# Reading a Helical Binder on Glycine Cleavage System H Protein

The target is glycine cleavage system H protein from Apibacter, and the sequence shown may be one domain of it. In cells, H protein carries a lipoyl arm that shuttles chemistry between the other enzymes of the glycine cleavage system.

Target sequence: MNIPSELLYSSKHIWIKIEGVTAHIGITDYAQKQLGDIIYVDINCIGGKLKIDEVFGTLEAIKTVSDLFMPINGKVLELNQELENLPTLVNTDPYGKGWIIKIELQDTTIDHLFNAEKYKELVN

Starting binder, 65 residues: MSAEEQLKERIEIMRQGRKAGGEAARLLIKAFLRFLRENADNPEFMAVYEKYRDEIFEAIRELRQ

Backbone model:
Amino acid sequence: MNIPSELLYSSKHIWIKIEGVTAHIGITDYAQKQLGDIIYVDINCIGGKLKIDEVFGTLEAIKTVSDLFMPINGKVLELNQELENLPTLVNTDPYGKGWIIKIELQDTTIDHLFNAEKYKELVN
Amino acid sequence: MSAEEQLKERIEIMRQGRKAGGEAARLLIKAFLRFLRENADNPEFMAVYEKYRDEIFEAIRELRQ
Repeated sequence: MNIPSELLYSSKHIWIKIEGVTAHIGITDYAQKQLGDIIYVDINCIGGKLKIDEVFGTLEAIKTVSDLFMPINGKVLELNQELENLPTLVNTDPYGKGWIIKIELQDTTIDHLFNAEKYKELVN
Repeated sequence: MSAEEQLKERIEIMRQGRKAGGEAARLLIKAFLRFLRENADNPEFMAVYEKYRDEIFEAIRELRQ
């Protein structure tokens, strides 16, 4: 199971890559393995300011619909448009091409997030 | 109607909506996913799903184009 050391993680299996005042967000390798094939990514929050633990969208796999919980306070800037045609990028490249949203940070509240070592403890 | 016949019929409904775009495409996809979830606890159905998996993804992709 791949857990990059440079990312932050939420208890809801969301990874965060902070890049200055913006961040990319997706689901972890653990989460995509639990869900199986992602058939549809349903995001309708572009332009919205969302708080930690607000739902920003859903992933629809064959057996279940999984809510996506905001890991950090942020304004949603972009969706990954490649997921419209190839949603299984979330499965095959969860930390790269399978990113889901890009956000603008609203503040620097990150104390609730896990580093890779702490996240490994959560999923083991 | 068999699980296989039902699945093929639902795939064809999506394919007939190709180039629908926007909200119409989203609604067709959501209806199909509801059908899948209603049958997901049936192992016989899941075997049929695996047989048509690539066709399902192609139909969804065509709907969004």

Structures and outcomes alike are computed: they record how a model sees this interface, not what a laboratory has measured.

## The site and the two helices that cover it

The site on the target combines greasy patches with acidic residues. I39 and Y40 lie on one strand with D42, while E60, T64 and V65 lie on strand residues nearby, joined by a loop carrying I62 and K63. D37 sits in a loop at one edge, and a helical stretch including E84, N85 and T88 forms another.

The binder covers this with its second and third helices. On helix 2, R26 pairs with D42, I29 and L33 pack against Y40, K30 reaches both D42 and E60, L36 covers I62, and R37 forms a salt bridge with E60. On helix 3, M46 and Y49 sit on I62, R53 pairs with D37, F57 packs near D37, I39 and T88, and R61 and R64 reach N85 and E84. A40, in the loop between the helices, rests on K63.

Each design below changes one or more binder residues in the baseline, meaning the best design so far.

## The D37 edge

The first design combines L36H + R53E. In the baseline, L36 packs against the target's I62, and R53 forms a salt bridge with its D37. My guess is that L36H + R53E weakens predicted binding, so the baseline stays. The model settles on no reliable placement for this variant, so there are no new contacts to interpret. A likely contributor is charge: E53 would bring a negative side chain toward the negative D37. Histidine is also more polar than the leucine it replaces beside I62, and the pair cannot be separated.

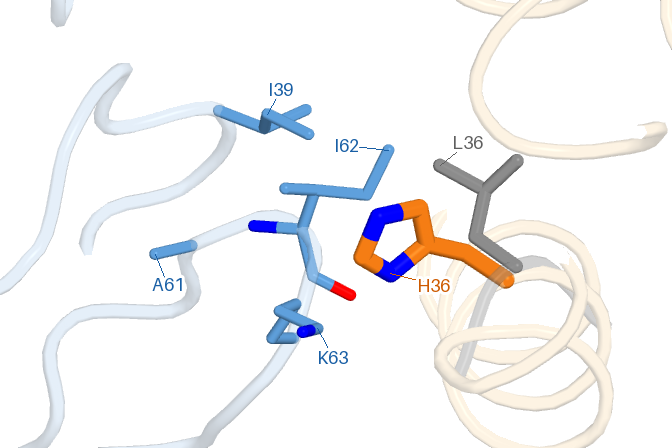
L36H, with the variant laid onto the earlier design's pose: old side chain gray, new one orange, and target residues I39, A61, I62 and K63 blue. Only one of the repeated predictions is pictured each time, with dashes for its possible hydrogen bonds; the text follows the consensus of the predictions, so the two can differ.

The next design changes position 53 alone, with R53Y. The arginine it replaces holds the salt bridge to D37. The R53Y variant will presumably show predicted binding on par with the baseline, which is kept. Y53 makes only slight contact with D37 and T88, and L36 loses its packing on I62. Tyrosine cannot replace arginine's positive charge, so the level prediction suggests that this salt bridge is not essential here.

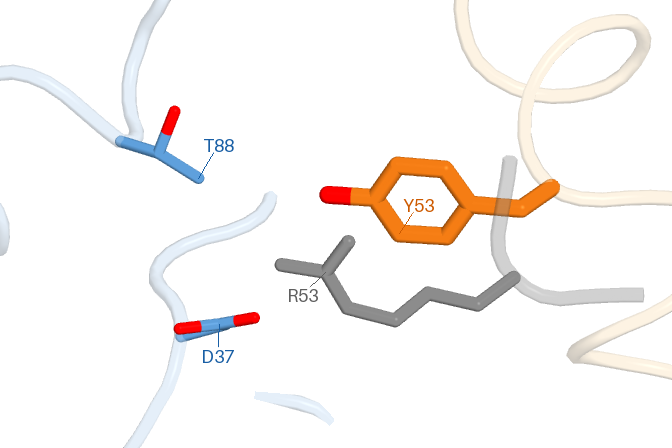
R53Y beside target residues D37 and T88.

R53H tests the same position with a different ring. Again, the residue being replaced is the arginine paired with D37. With R53H, binding is predicted to hold steady, and the baseline does not change. H53 has only a glancing contact with D37. Histidine is smaller than arginine and often uncharged, which probably explains the lost salt bridge, though the loss carries no clear predicted cost.

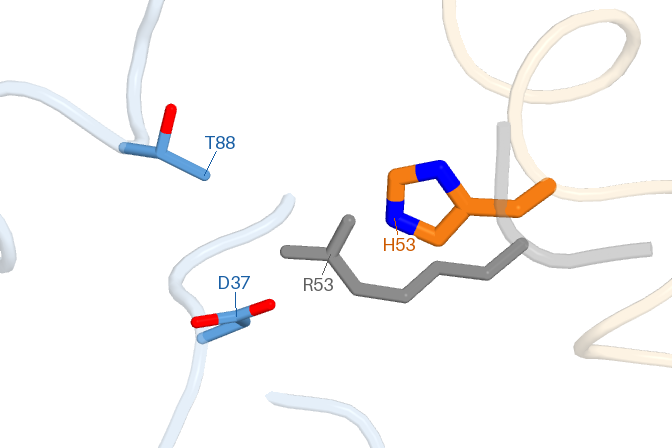
R53H beside target residues D37 and T88.

The following design makes four mutations: R37A + R53K + F57E + R61K. Before the change, R37 pairs with E60 and packs along K63, T64 and V65; R53 pairs with D37; F57 packs on D37, I39 and T88; and R61 packs on N85 and hydrogen-bonds to its backbone. Affinity annotation (R37A + R53K + F57E + R61K): a predicted decline from the baseline, which is retained. No dependable pose emerges, so the new contacts are unknown. Alanine removes the charge that faced E60, and F57E puts an acid near D37; either could plausibly hurt, but the design cannot say which mutation matters.

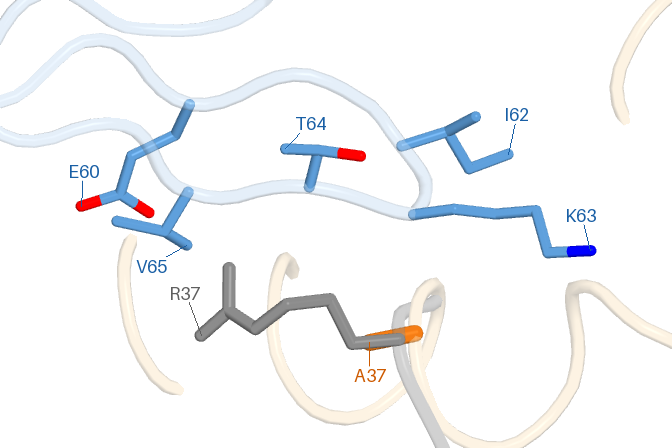
R37A beside target residues E60, I62, K63, T64 and V65.

## The I62 patch and the Y40 strand

Y49L + R61Q changes two residues on helix 3. Y49 packs on I62, while R61 packs on N85 and hydrogen-bonds to its backbone. My guess is that Y49L + R61Q leaves predicted binding unchanged, and the baseline remains in place. L49 still covers I62, as a greasy side chain can, but Q61 has no lasting contact with the target. Elsewhere, R37 gains hydrogen bonds to the backbones of A61, I62 and T64, while R37 and A40 lose their packing on K63 and M46 loses I62. These gains may offset the losses.

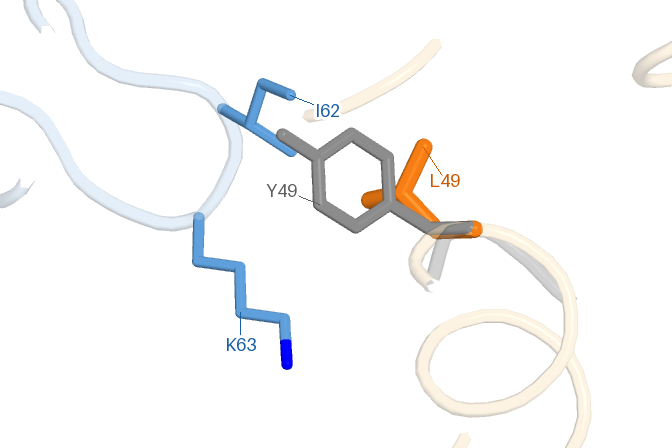
Y49L beside target residues I62 and K63, with the old binder laid onto the new pose.

K30R + I60L touches both helices. K30 packs on Y40 and forms salt bridges with D42 and E60; I60, on helix 3, only grazes I39. The K30R + I60L variant will presumably show predicted binding on par with the baseline, so nothing is carried forward. R30 loses its lasting contacts despite keeping the positive charge, whereas L60 now packs on I39. R37 and R64 gain hydrogen bonds to the backbones of A61 and I39, respectively, while R37 loses V65 and A40 loses K63. The new greasy contact at I39 may help compensate for what position 30 gives up.

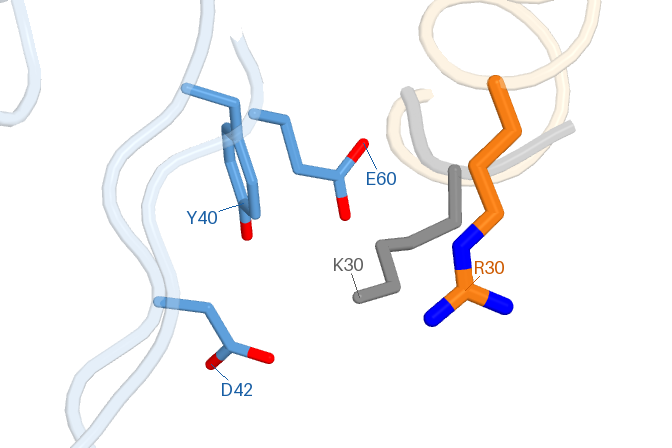
K30R beside target residues Y40, D42 and E60.

R26H + I29V moves one turn back along helix 2. R26 forms a salt bridge with D42, and I29 packs on Y40. With R26H + I29V, binding is predicted to hold steady, leaving the baseline as it was. H26 makes a marginal contact with Y40, and V29 makes no lasting one. K30 also loses its salt bridge with D42, R37 its packing on V65, and A40 its packing on K63. Valine's smaller size may reduce its reach, but these losses do not explain why the prediction stays level.

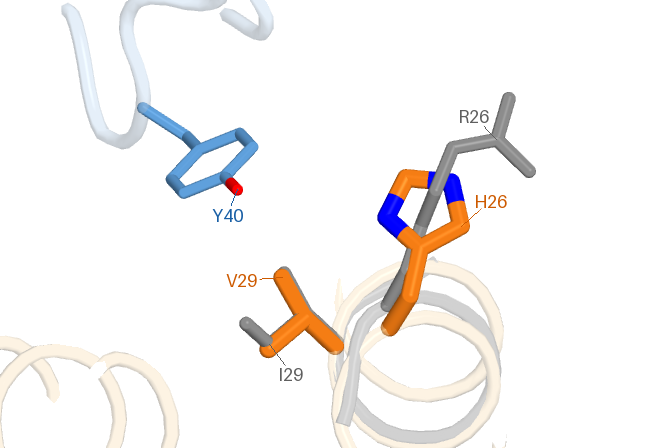
R26H + I29V beside target residue Y40, with the old binder laid onto the new pose.

## From the E84 helix to the loop beside K63

R64N shortens a side chain near the end of helix 3. R64 forms a salt bridge with E84, hydrogen-bonds to its backbone, and packs on both E84 and Y40. Affinity annotation (R64N): a large predicted improvement over the baseline, so this design becomes the new baseline. N64 keeps only its packing on E84. R37 gains hydrogen bonds to the backbones of A61, I62 and T64, but loses packing on K63 and T64, and K30 loses its salt bridge with D42. The shorter polar side chain may suit this spot better, yet the contacts alone do not account for so large a gain.

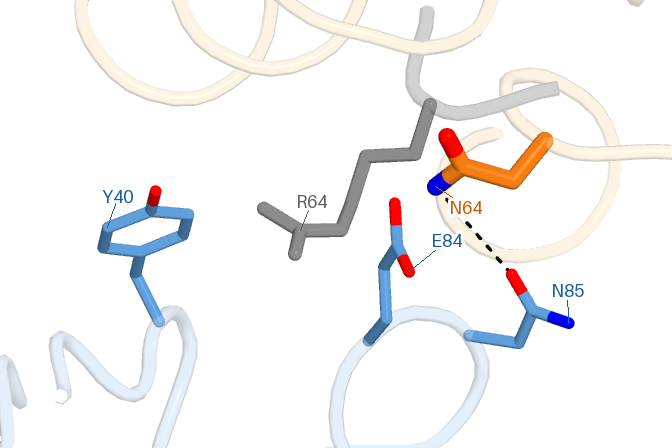
R64N beside target residues Y40, E84 and N85.

A40W, made in the new baseline, places a large aromatic residue in the loop between the helices. The alanine there packs on K63. My guess is that A40W weakens predicted binding by a wide margin, and the baseline is kept. W40 still packs on K63. R26 and K30 gain salt bridges with D42, and R37 gains packing on T64, but K30 loses its packing on Y40 and E60, and R37 loses its hydrogen bond to the backbone of I62. Tryptophan's bulk may disturb the surrounding fit, although this mixed exchange does not fully explain the size of the drop.

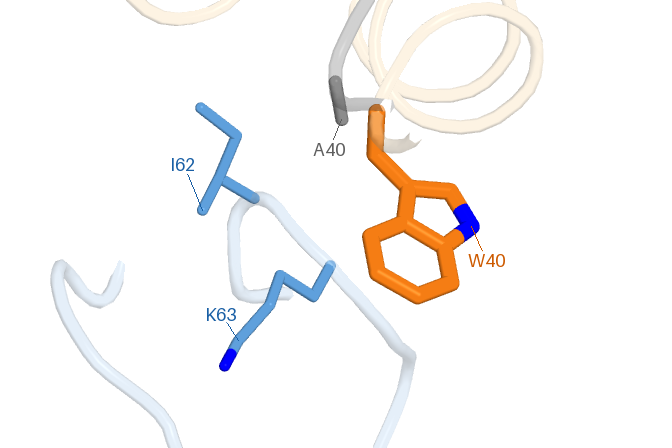
A40W beside target residues I62 and K63.

The next design combines K30R + R37I + A40K + F57K. In the baseline, K30 packs on Y40 and E60 and pairs with E60; R37 pairs with E60 and hydrogen-bonds to the backbones of A61, I62 and T64; A40 packs on K63; and F57 packs on D37, I39 and T88. The K30R + R37I + A40K + F57K variant will presumably show predicted binding on par with the baseline, which stays in use. The binder has shifted to a different pose: R30 pairs with D111 and packs on T108, I37 packs on D107, K40 pairs with E104 and packs on it, and K57 packs on E19. The added lysines may favor other acidic surfaces, so this level result says little about the original site.

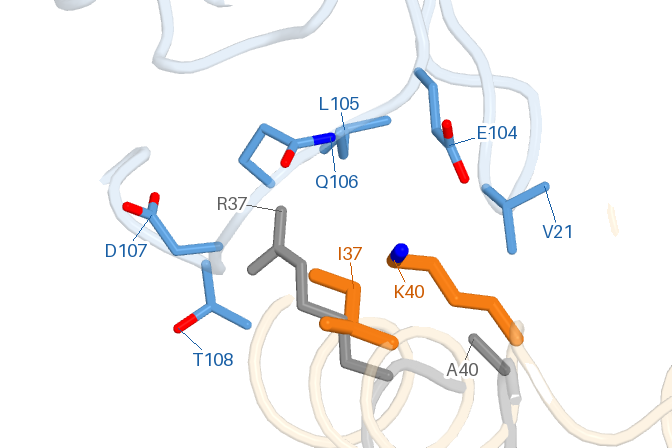
R37I + A40K beside target residues V21, E104, L105, Q106, D107 and T108, with the old binder laid onto the new pose.

## Y40 and the aromatic contacts

I29V + F57Y returns to the original pose and changes both helices. I29 packs on Y40, and F57 packs on D37, I39 and T88. With I29V + F57Y, binding is predicted to improve, and this pair becomes the baseline. V29 still packs on Y40. Y57 forms a hydrogen bond to the backbone of I38 and packs on I38, I39, P87 and T88. R26 and K30 gain salt bridges with D42, and L33 gains Y40, while K30 loses Y40 and R37 loses its hydrogen bonds to the backbones of A61 and I62. Tyrosine keeps the aromatic ring and adds a polar hydroxyl, a plausible advantage here, but the pair does not isolate its effect.

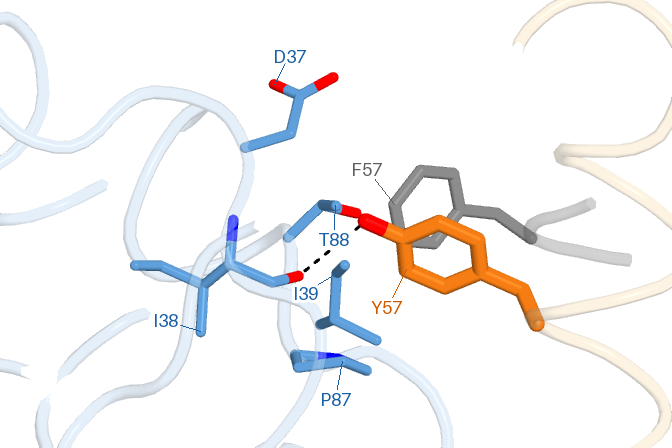
F57Y beside target residues D37, I38, I39, P87 and T88.

V29W enlarges the side chain facing Y40. The valine it replaces packs on that tyrosine. Affinity annotation (V29W): a large predicted decline from the baseline, which remains unchanged. The model offers no trustworthy pose, so W29's contacts cannot be assessed. Tryptophan is much larger than valine or isoleucine, and may be too bulky for this position.

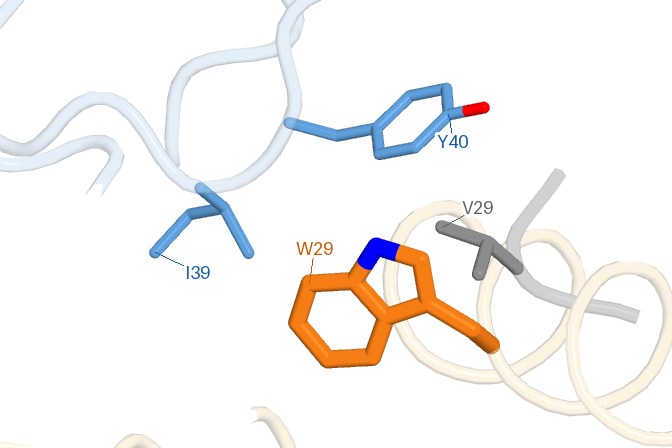
V29W beside target residues I39 and Y40.

R53K returns to the D37 edge with a conservative change. R53 holds a salt bridge with D37. My guess is that R53K leaves predicted binding unchanged, so the baseline stands. K53 keeps the salt bridge. Both side chains are long and positively charged, which likely makes them interchangeable here.

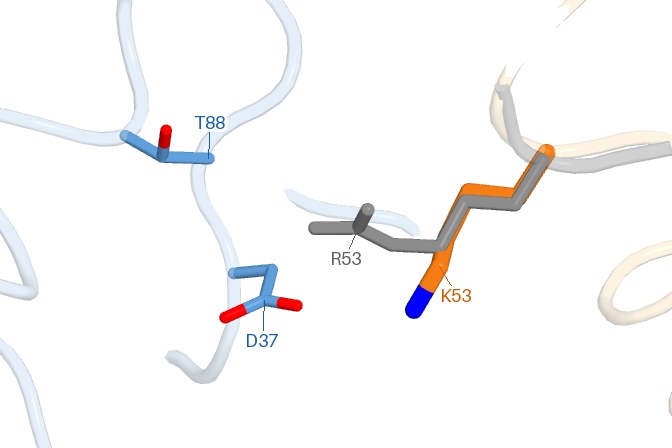
R53K beside target residues D37 and T88.

Y49F removes a hydroxyl on helix 3. Y49 packs on I62. The Y49F variant is predicted to show weaker binding than the baseline, which is retained. F49 still packs on I62, but L36 loses its contact there and Y57 loses I38. The missing hydroxyl may matter, though it is not a complete explanation: Y49L also lacks it and comes out level, albeit with R61Q and in an earlier baseline.

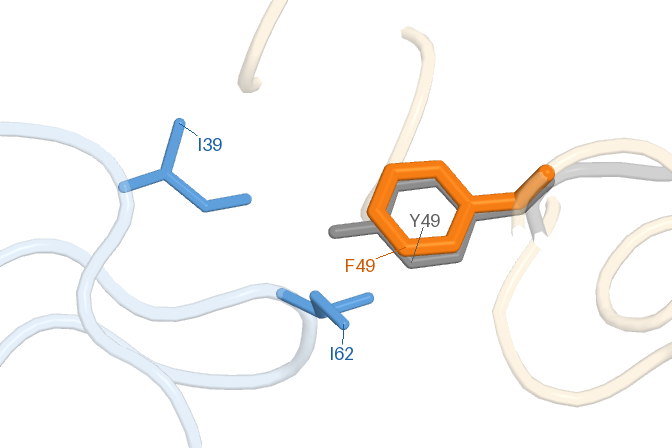
Y49F beside target residues I39 and I62.

## The I39 strand, E60 and the connecting loop

L33A trims a greasy side chain in the middle of helix 2. L33 packs on I39, Y40 and E60. With L33A, binding is predicted to improve, and the mutation is carried forward. A33 keeps only I39, but V29 and L36 both gain packing on I39, and K30 gains Y40. K30 loses its packing on E60, Y57 loses I38, and R61 loses its hydrogen bond to the backbone of N85. The smaller alanine may leave room for neighboring side chains to settle closer to the strand.

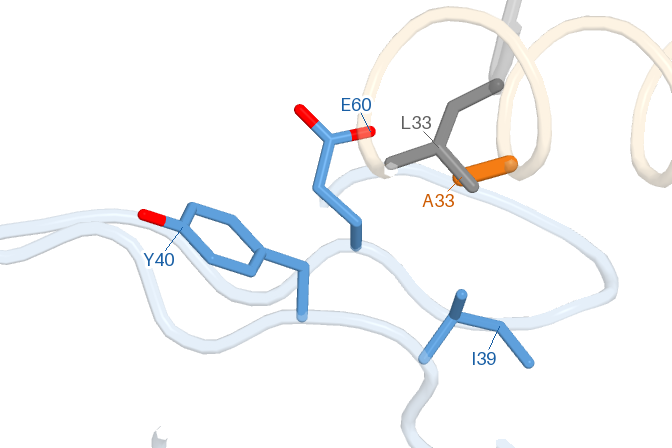
L33A beside target residues I39, Y40 and E60.

R37H changes the residue facing E60. R37 forms a salt bridge with E60 and packs on K63, T64 and V65. Affinity annotation (R37H): a predicted decline from the baseline, which is kept. H37 packs on A61, T64 and V65 and hydrogen-bonds to the backbone of A61, but the salt bridge is gone, as is A40's packing on K63. Histidine is shorter and less reliably charged than arginine, a likely reason for the weaker prediction.

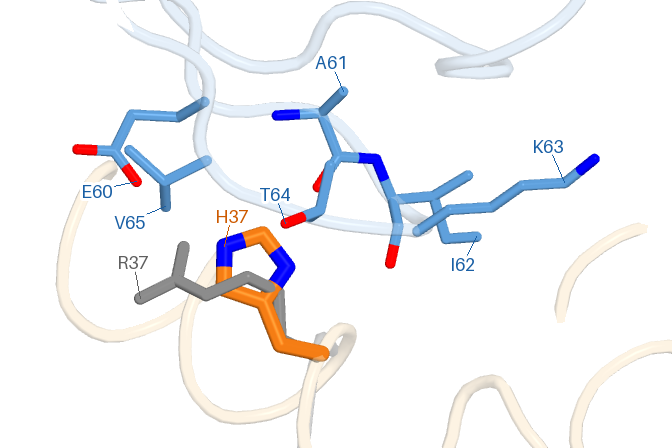
R37H beside target residues E60, A61, I62, K63, T64 and V65.

R26K exchanges one positive side chain for another. R26 packs on Y40 and pairs with D42. My guess is that R26K leaves predicted binding unchanged, and the baseline is not replaced. K26 preserves both contacts, consistent with a position that accepts either long, positively charged residue.

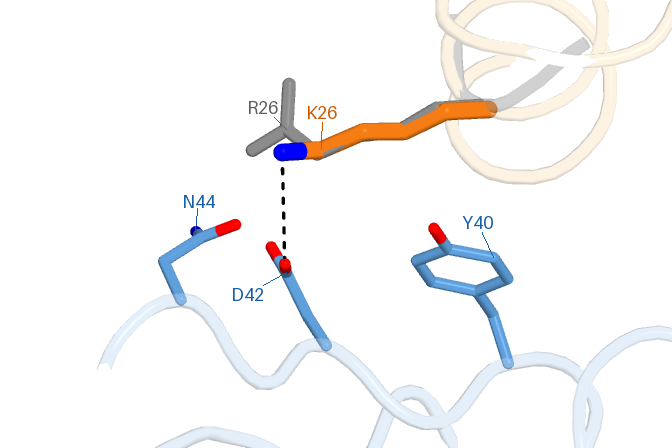
R26K beside target residues Y40, D42 and N44.

The next design combines K19G + V29I + A40V + D54A. K19 and D54 have no lasting target contact, V29 packs on I39 and Y40, and A40 packs on K63. The K19G + V29I + A40V + D54A variant is predicted to show stronger binding than the baseline, and all four mutations are adopted. I29 keeps both greasy contacts, V40 packs on I62 instead of K63, and K30 regains packing on E60. G19 and A54 still do not touch the target. Valine's larger greasy surface may suit I62, but the gain belongs to the group as a whole.

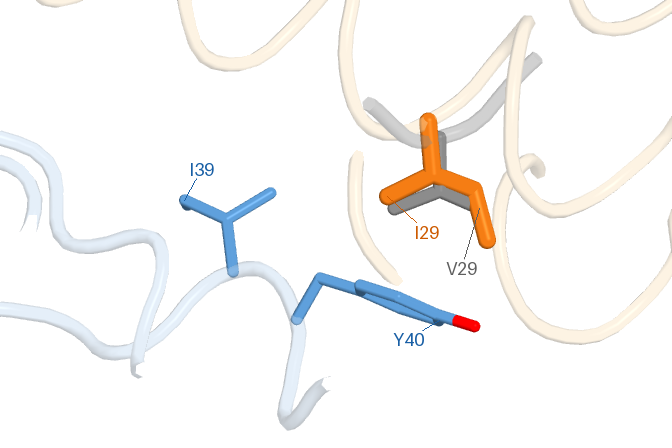
V29I beside target residues I39 and Y40.

## The complete interface

This last design is the overall best, with a confidently modelled interface and a large predicted improvement over the starting binder.

Final binder: MSAEEQLKERIEIMRQGRGAGGEAARLLIKAFARFLRENVDNPEFMAVYEKYRAEIYEAIRELNQ

It differs from the start at six positions: K19G, L33A, A40V, D54A, F57Y and R64N. Position 29 has gone from isoleucine to valine and back again.

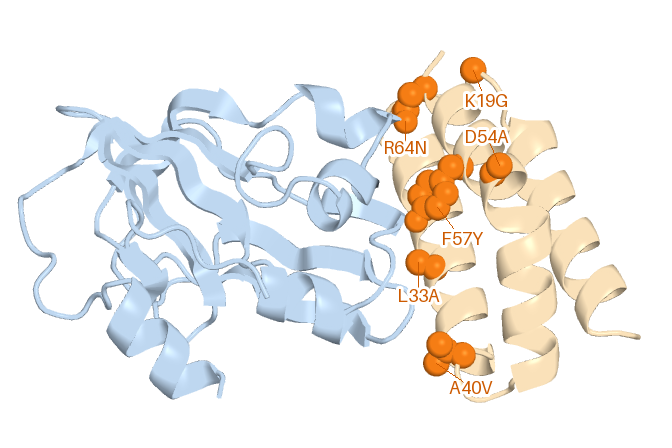
The whole final complex, with the target pale blue, the binder pale orange, and side chains that differ from the start shown as orange spheres.

## What this target wants from a binder

The predictions favor a greasy center framed by positive charge. In helix 2, position 29 needs a modest aliphatic residue against I39 and Y40: valine and isoleucine both appear in improved designs, while tryptophan is predicted to be far worse. Position 33 favors alanine over leucine, a reminder that filling more space is not always better. L36 covers I39 and I62 in the final design; histidine there appears only in a weaker pair, so its own effect is unknown.

Among the charged positions, R37 has the clearest support. It pairs with E60, and the single change to histidine is predicted to weaken binding. Alanine and isoleucine at 37 occur only within larger groups. R26 faces D42, where lysine works equally well in the predictions. K30 can reach D42 and E60, but its replacement by arginine was never tested alone. R53 pairs with D37 and can become lysine without a predicted loss; tyrosine and histidine also held level in the starting design. Adding acid near D37 deserves caution, although glutamate at 53 and at 57 was tried only in combinations.

On helix 3, tyrosine is favored at 49, next to I62 and D37, over phenylalanine; leucine held level only alongside another mutation. Tyrosine at 57 reaches the backbone of I38 and packs on P87 and T88, but its improvement came together with a change at 29. Asparagine at 64, beside E84, has strong predicted support over arginine, even though it makes fewer contacts. In the connecting loop, position 40 is best kept clear of tryptophan; valine is promising, but its benefit is not isolated.

The broader lesson the predictions favor is to match charge where the target is acidic, keep the greasy center well fitted rather than crowded, and avoid judging a mutation by its contact count alone.